Side-chain replacements in a minibinder against an Aethina tumida M-phase inducer phosphatase

The target was M-phase inducer phosphatase-like isoform X1 from Aethina tumida.

Target sequence: MRSIQGDTNSKGSTLKALIDGKYKNVISKFTIVDCRYPYEFEAGHIEGAINVYKQEHCLELFADMAASEQPRNARNILIFHCEFSIERGPNMYKYLRQKDRALNADMYPLLCYPEIYVLKTGYSKYFEEYPETCVPRGYKTMLDTGSRVELEYFRYKSEHRSARKVTSKHRRRVQPLQKLQMQRRTLF

Starting binder: MRKIKFTPKKLDVIEKFLEISGIELESLAELKRERLERMPPGQSPEIVARFFRIFEKARRRIEAR

Backbone model:
């Protein structure tokens, strides 16, 4: 019924309705992109979701679109999330959009994925409300005490990549946050 | 483990993505390994050879920085 783009209610109920096929007449394909670390994903995730916890994994989404036989005007939607959809999910979405623009620079303003949403409140709230749509039916937090080794590994890989880029300080600087369309509903 | 068939169109996107991604050598090696593990048996020799050329080209570009 309602378009998912621009809707302030990207709640679990909307995603549940999408999974149930309520919008099959209007949406050609949707992909749930779970940006949590593998130990979280393997403990339980939304059925059909793909695990994208490294930036280079976005390659799969672009390669899949290139191989698609779908019409150009088909609505192919991505829904990003992580545990709470505050950092890992939104950051991955921004990376994908940045690369989408770079890949399609000659074809401005075309994008492989013009329509992207973030599942508000993440897997934590979604699992609480709709555990029956999750496989396996479980939820492990990022800070799970039994997974400290894995957490340290994945955080090290993320920080190590950033640290290695410190000497490349002339890379594109982050612009001031005055841009209206890029202001998130998060902390600023 | 799910296998993913490569097509010429997918390889075109992979090549371009690697040029713009800012990927580091360690991550490139890991990505290559992950994609090889998912490559189905019976891919044409031309596709397999092109896959390796794409990743070797990316490796050389990064090492030249």

Nothing here was measured; every structure and every effect on binding was computed.

The first variant replaced I with K at position 20, and the binder's hold on the target was predicted to loosen greatly. In the starting design, I20 in the binder's first helix lay against target K99, A102 and L103, and its backbone hydrogen-bonded to K99. With lysine there, the complex could not be modelled reliably. Presumably this patch suited a branched hydrocarbon better than a flexible chain bringing a positive charge close to the target's lysine. The starting design remained the baseline.

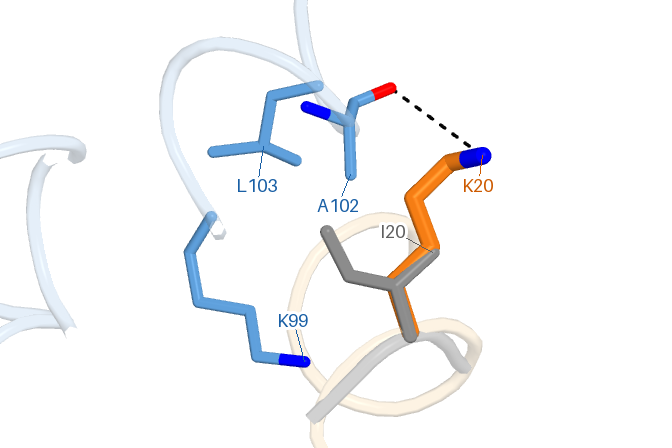
I to K at binder position 20 beside target K99, A102 and L103, with the old side chain gray, the new one orange and target residues blue. Dashes in these pictures mark polar contacts in a single prediction; some don't hold up in repeat predictions, and the text doesn't count them.

The variant with S to D at position 27 and L to F at position 31 was predicted to engage the target less strongly than the baseline did. Both positions lay in the binder's second helix. S27 had only grazed target E56 and R161, whereas D27 formed salt bridges with target K157 and R161. F31 kept the leucine's contact with target L59 and also rested on E56. These gains did not explain the decline, which could not be assigned to either replacement. Neither was kept.

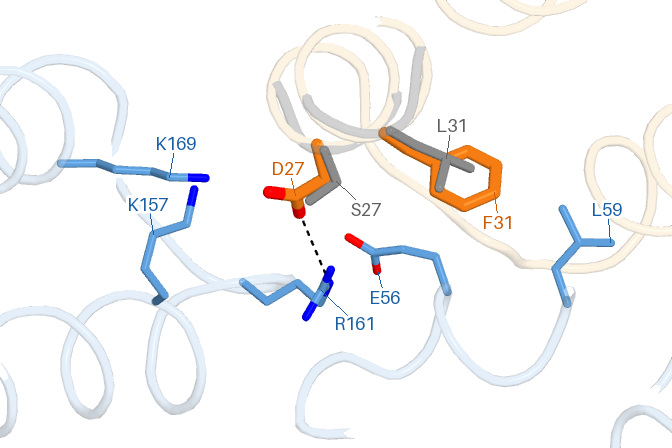
S to D at position 27 and L to F at position 31 near target E56, L59, K157, R161 and K169, with the old binder laid onto the new pose.

With E to V at position 30, predicted binding went down. E30, in the binder's second helix, had formed salt bridges with target K54 and K157, although it also sat near the like charge of target E56. Valine only brushed target Q181, and the salt bridge from binder E34 to target K54 disappeared too. Pairing with the lysines was apparently worth more than any relief from repulsion, and E30 stayed.

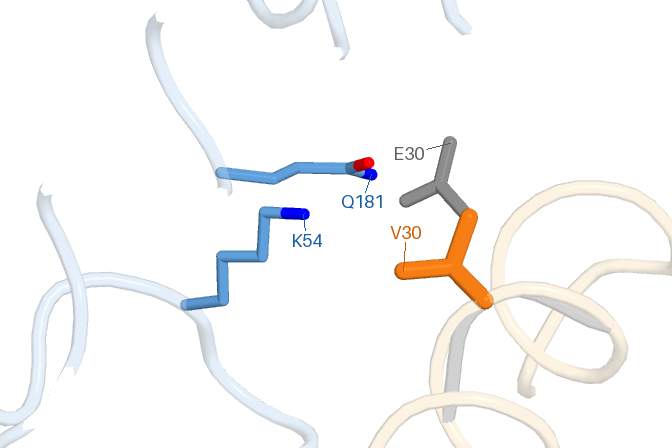
E to V at position 30 with target K54 and Q181, the old binder laid onto the new pose.

Introducing S to Y at position 21 gave much looser binding in the prediction. S21, in the loop after the binder's first helix, had made only marginal contact with target Y95 and K99. The tyrosine variant had no dependable placement on the target. There may have been too little room for an aromatic ring, so the light contact did not necessarily mean space to fill. The serine was retained.

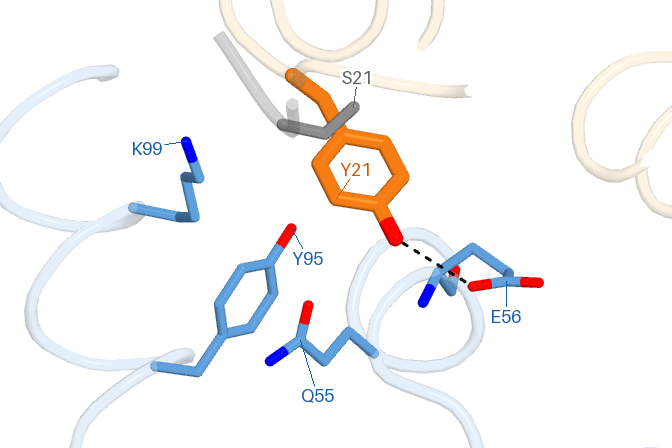
S to Y at position 21 near target Q55, E56, Y95 and K99.

With G to D at position 22 and P to E at position 40 both present, the modelled hold tightened. Both were binder loop positions. G22 had skimmed target K165, but D22 made no lasting contact, and neither residue at position 40 did. Elsewhere, binder F17 gained contact with target Y95, and binder E24 came to rest on target R161. Replacing glycine and proline changes the conformations open to a loop, so the benefit may have been indirect, though neither replacement could be credited alone. The pair became part of the new baseline.

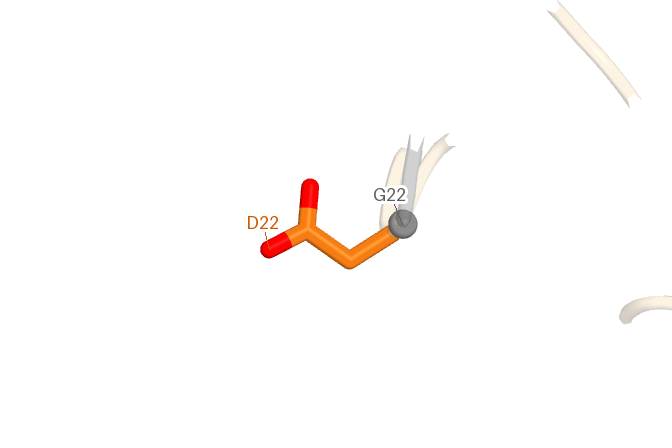
G to D at position 22, with the old binder laid onto the new pose and no target residue near enough to draw.

The variant carrying E to Q at position 24 was predicted to bind about as strongly as the baseline. In the binder's first loop, E24 had leaned on target R161; Q24 leaned on target R164 instead, and the binder shifted. Glutamine has glutamate's reach without its charge, which suggested that the charge contributed little at that length. The baseline was unchanged.

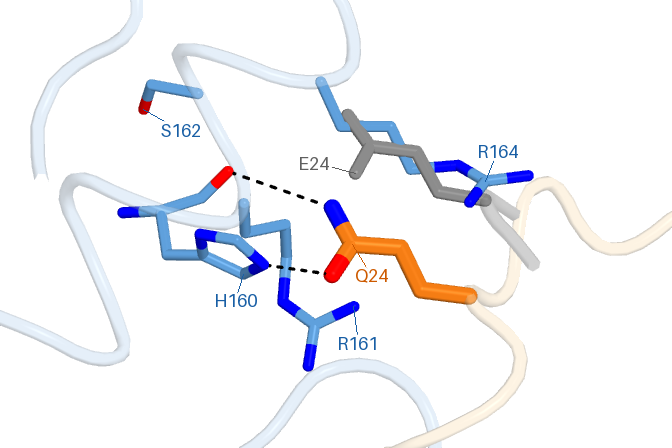
E to Q at position 24 beside target H160, R161, S162 and R164.

For K to L at position 16, computed binding fell sharply. K16, in the binder's first helix, had lain along target L103 and hydrogen-bonded to its backbone. No trustworthy complex emerged with leucine. Its side chain could offer a nonpolar surface but no hydrogen bond, which may have mattered, although without a reliable structure the cause stayed uncertain. K16 was kept.

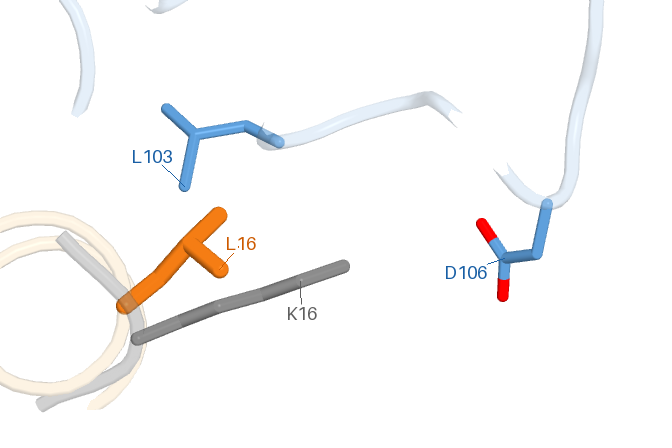
K to L at position 16 near target L103 and D106, with the variant laid onto the earlier design's pose.

Introducing K to R at position 16 together with F to Y at position 17 led to far weaker predicted binding. R16 preserved the lysine's interactions with target L103 and added a salt bridge to target D106. Its neighbor F17 had been seated among target E56, L59, F62, Y95, K99 and L103. Y17 still touched L59, F62 and L103 and hydrogen-bonded to Y95 and the backbone of Q55, but no longer pressed against E56 or K99. Binder L31 also lost contact with target E56, and binder E24 moved from target R161 to R164. Fitting a hydroxyl into a largely nonpolar site may have been costly, but the arginine could not be cleared of a role. Both replacements were dropped.

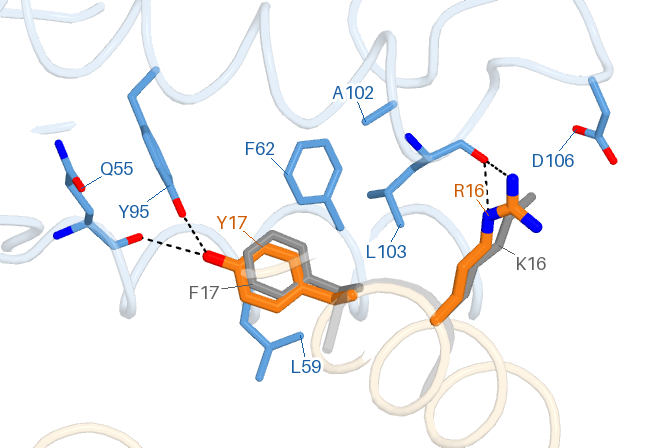
K to R at position 16 and F to Y at position 17 among target Q55, L59, F62, Y95, A102, L103 and D106.

Once E to D at position 24 was in place, the binder's grip was predicted to tighten. The shorter loop side chain gave up its contact with target R161 and only just reached target H160, while the binder shifted. The contacts offered no clear explanation. Since glutamine had made little difference here, length may have mattered more than charge. D24 joined the baseline.

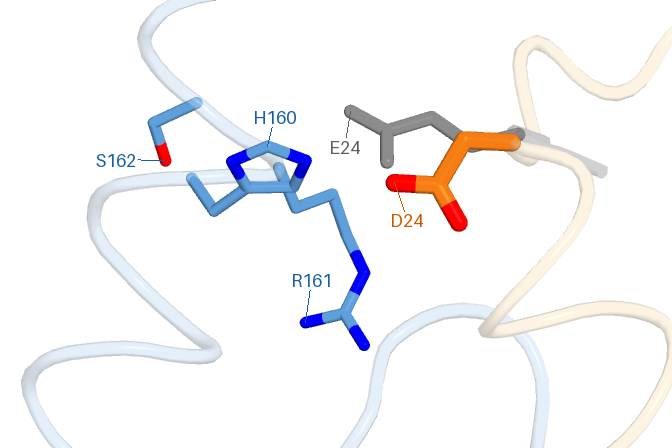
E to D at position 24 beside target H160, R161 and S162.

The variant with E to A at position 40 engaged the target less strongly than the baseline in the model. Neither side chain at this binder loop position made sustained contact with the target, though the binder's placement changed. Glutamate may have helped through loop shape or overall charge. This favored it over alanine but did not establish its share in the earlier double replacement. E40 stayed.

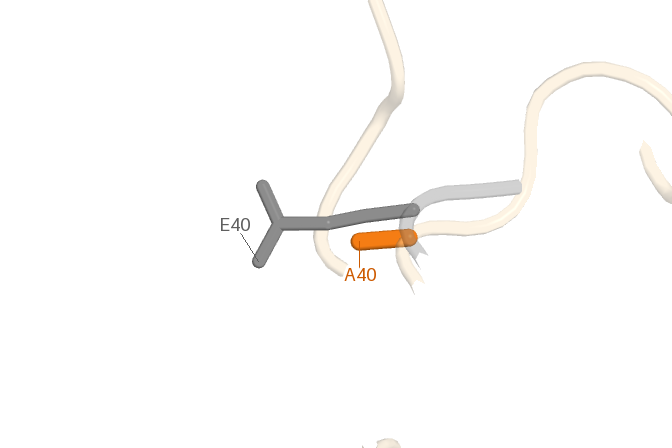
E to A at position 40, with no target residue near enough to draw.

On replacing F with Q at position 17, predicted binding dropped steeply. In the current baseline, the binder's ring sat against target E56, L59, F62, Y95 and K99, and with glutamine no convincing bound arrangement was found. A flexible amide was probably a poor substitute for a flat, nonpolar ring among the target's leucine and aromatic side chains. The replacement was discarded.

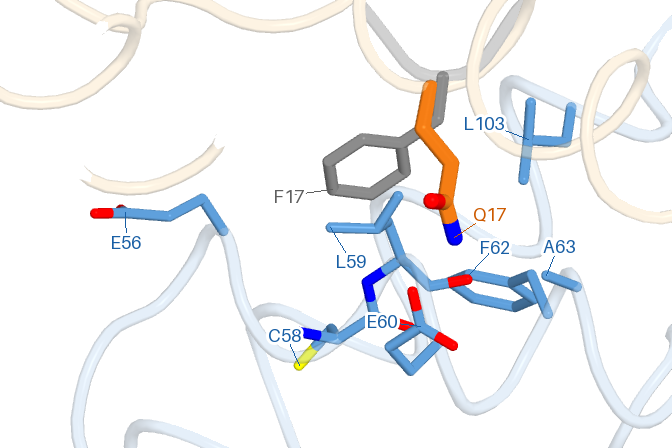
F to Q at position 17 near target E56, C58, L59, E60, F62, A63 and L103, with the variant laid onto the earlier design's pose.

Combining F to I at position 17 with I to V at position 20 gave much looser modelled binding. These first-helix residues of the binder had together covered the target surface from L59 and F62 across to K99, A102 and L103. The variant could not be placed with confidence. Both new side chains were nonpolar but smaller, suggesting that hydrophobicity without the matching size and shape was insufficient, although their separate effects were unknown. Neither was carried forward.

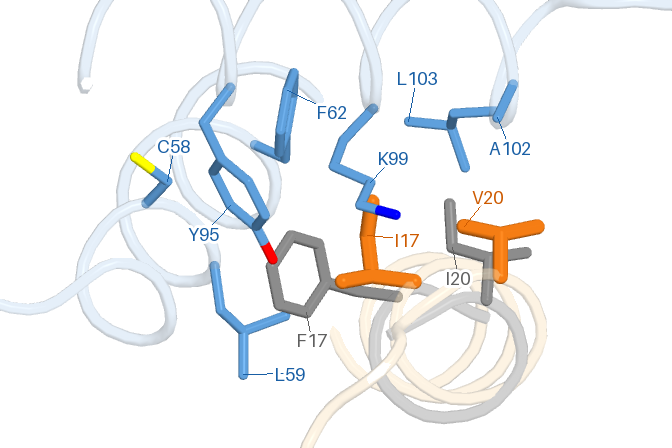
F to I at position 17 and I to V at position 20 with target C58, L59, F62, Y95, K99, A102 and L103.

With K to L at position 9 and R to E at position 38, the hold was predicted to weaken greatly. In the binder's first helix, lysine and leucine at position 9 both just grazed target A66. In its second helix, R38 had lacked a regular partner, but E38 put a negative charge near target E60, and the binder shifted. Repulsion was a plausible cause, though the two replacements were not tested apart. The baseline stood.

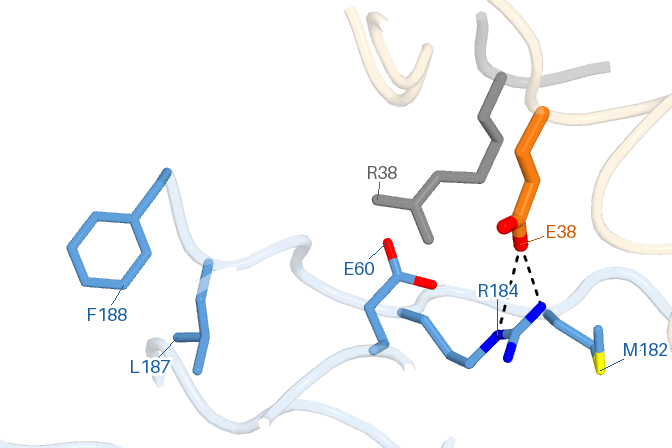
R to E at position 38 with target E60, M182, R184, L187 and F188.

The variant bearing L to T at position 31 was predicted to bind less strongly than the baseline. From the binder's second helix, L31 had rested on target E56 and L59, which the shorter, more polar threonine scarcely reached. As the binder moved, its F17 exchanged target E56 for L103, its R35 met target L59, and its E34 lost a hydrogen bond to target H57. Leucine's nonpolar reach seemed to help seat this helix, and it was retained.

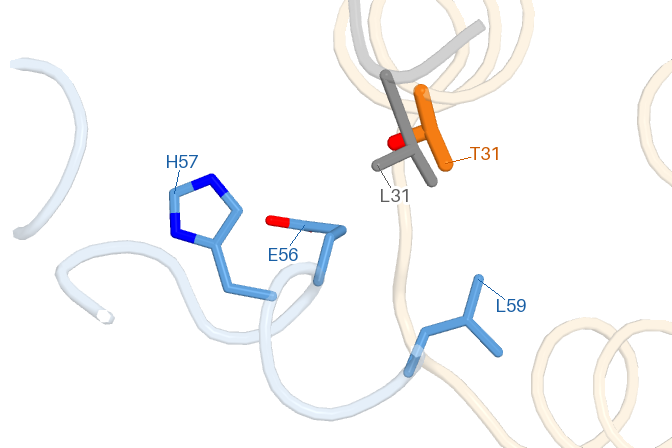
L to T at position 31 beside target E56, H57 and L59.

For R to L at position 35, predicted binding went up. R35, in the binder's second helix, had lain against target E60 and formed a salt bridge with it, whereas L35 touched target L59 and E60 only lightly. The contacts alone did not explain the gain. An exposed salt bridge can be worth little once the cost of shedding water is paid, and leucine may have suited the edge of the nonpolar patch. L35 was carried forward.

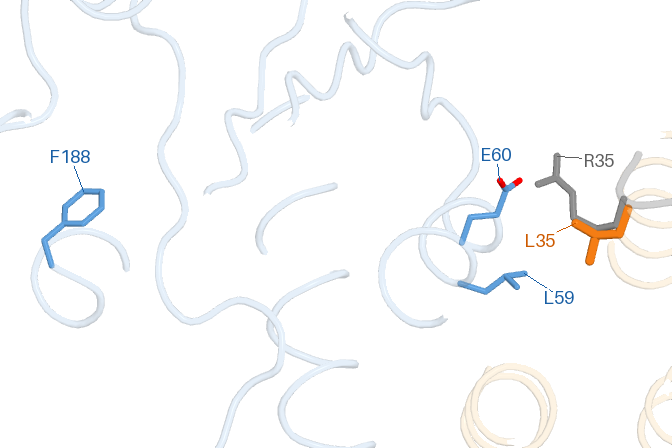
R to L at position 35 near target L59, E60 and F188.

That variant was the best design overall, predicted to bind far better than the start and modelled with a confident interface. It carried G to D at position 22, E to D at position 24, R to L at position 35 and P to E at position 40.

Final binder: MRKIKFTPKKLDVIEKFLEISDIDLESLAELKRELLERMEPGQSPEIVARFFRIFEKARRRIEAR

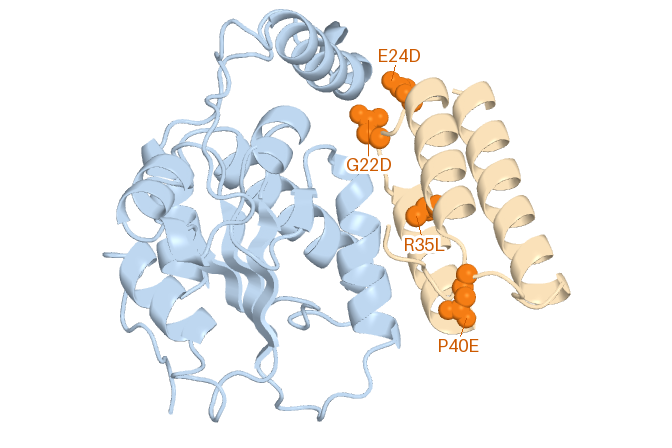
The final complex, with the target pale blue, the binder pale orange and side chains that differ from the start as orange spheres.

Against this target, the predictions favored a closely fitted nonpolar core. Binder F17 sat among target E56, C58, L59, F62, Y95 and K99, and binder I20 covered target K99, A102 and L103. Binder V13, I14, I23 and L31 extended that surface over the target helix running from E56 to A66. Around it, the favored side chains were complementary charges: binder E26, E30 and E34 facing target K54 and K157, with E34 also bonding to H57; binder K10 facing target D64; and binder R38 paired with target E60 in the final model. Lysine was preferred to leucine at binder position 16, although it was not among the final model's main contacts.

The predictions disfavored glutamine at binder position 17, lysine at 20, a bulky ring at 21, valine at 30 and threonine at 31. Paired replacements also cautioned against shrinking positions 17 and 20 together or placing an acid near target E60. At the margins, the models favored the acidic loop residues D22, D24 and E40, and leucine at 35. None of these made a firm contact with the target, while variants that added salt bridges fared worse, so extra contacts alone were a poor guide to predicted binding.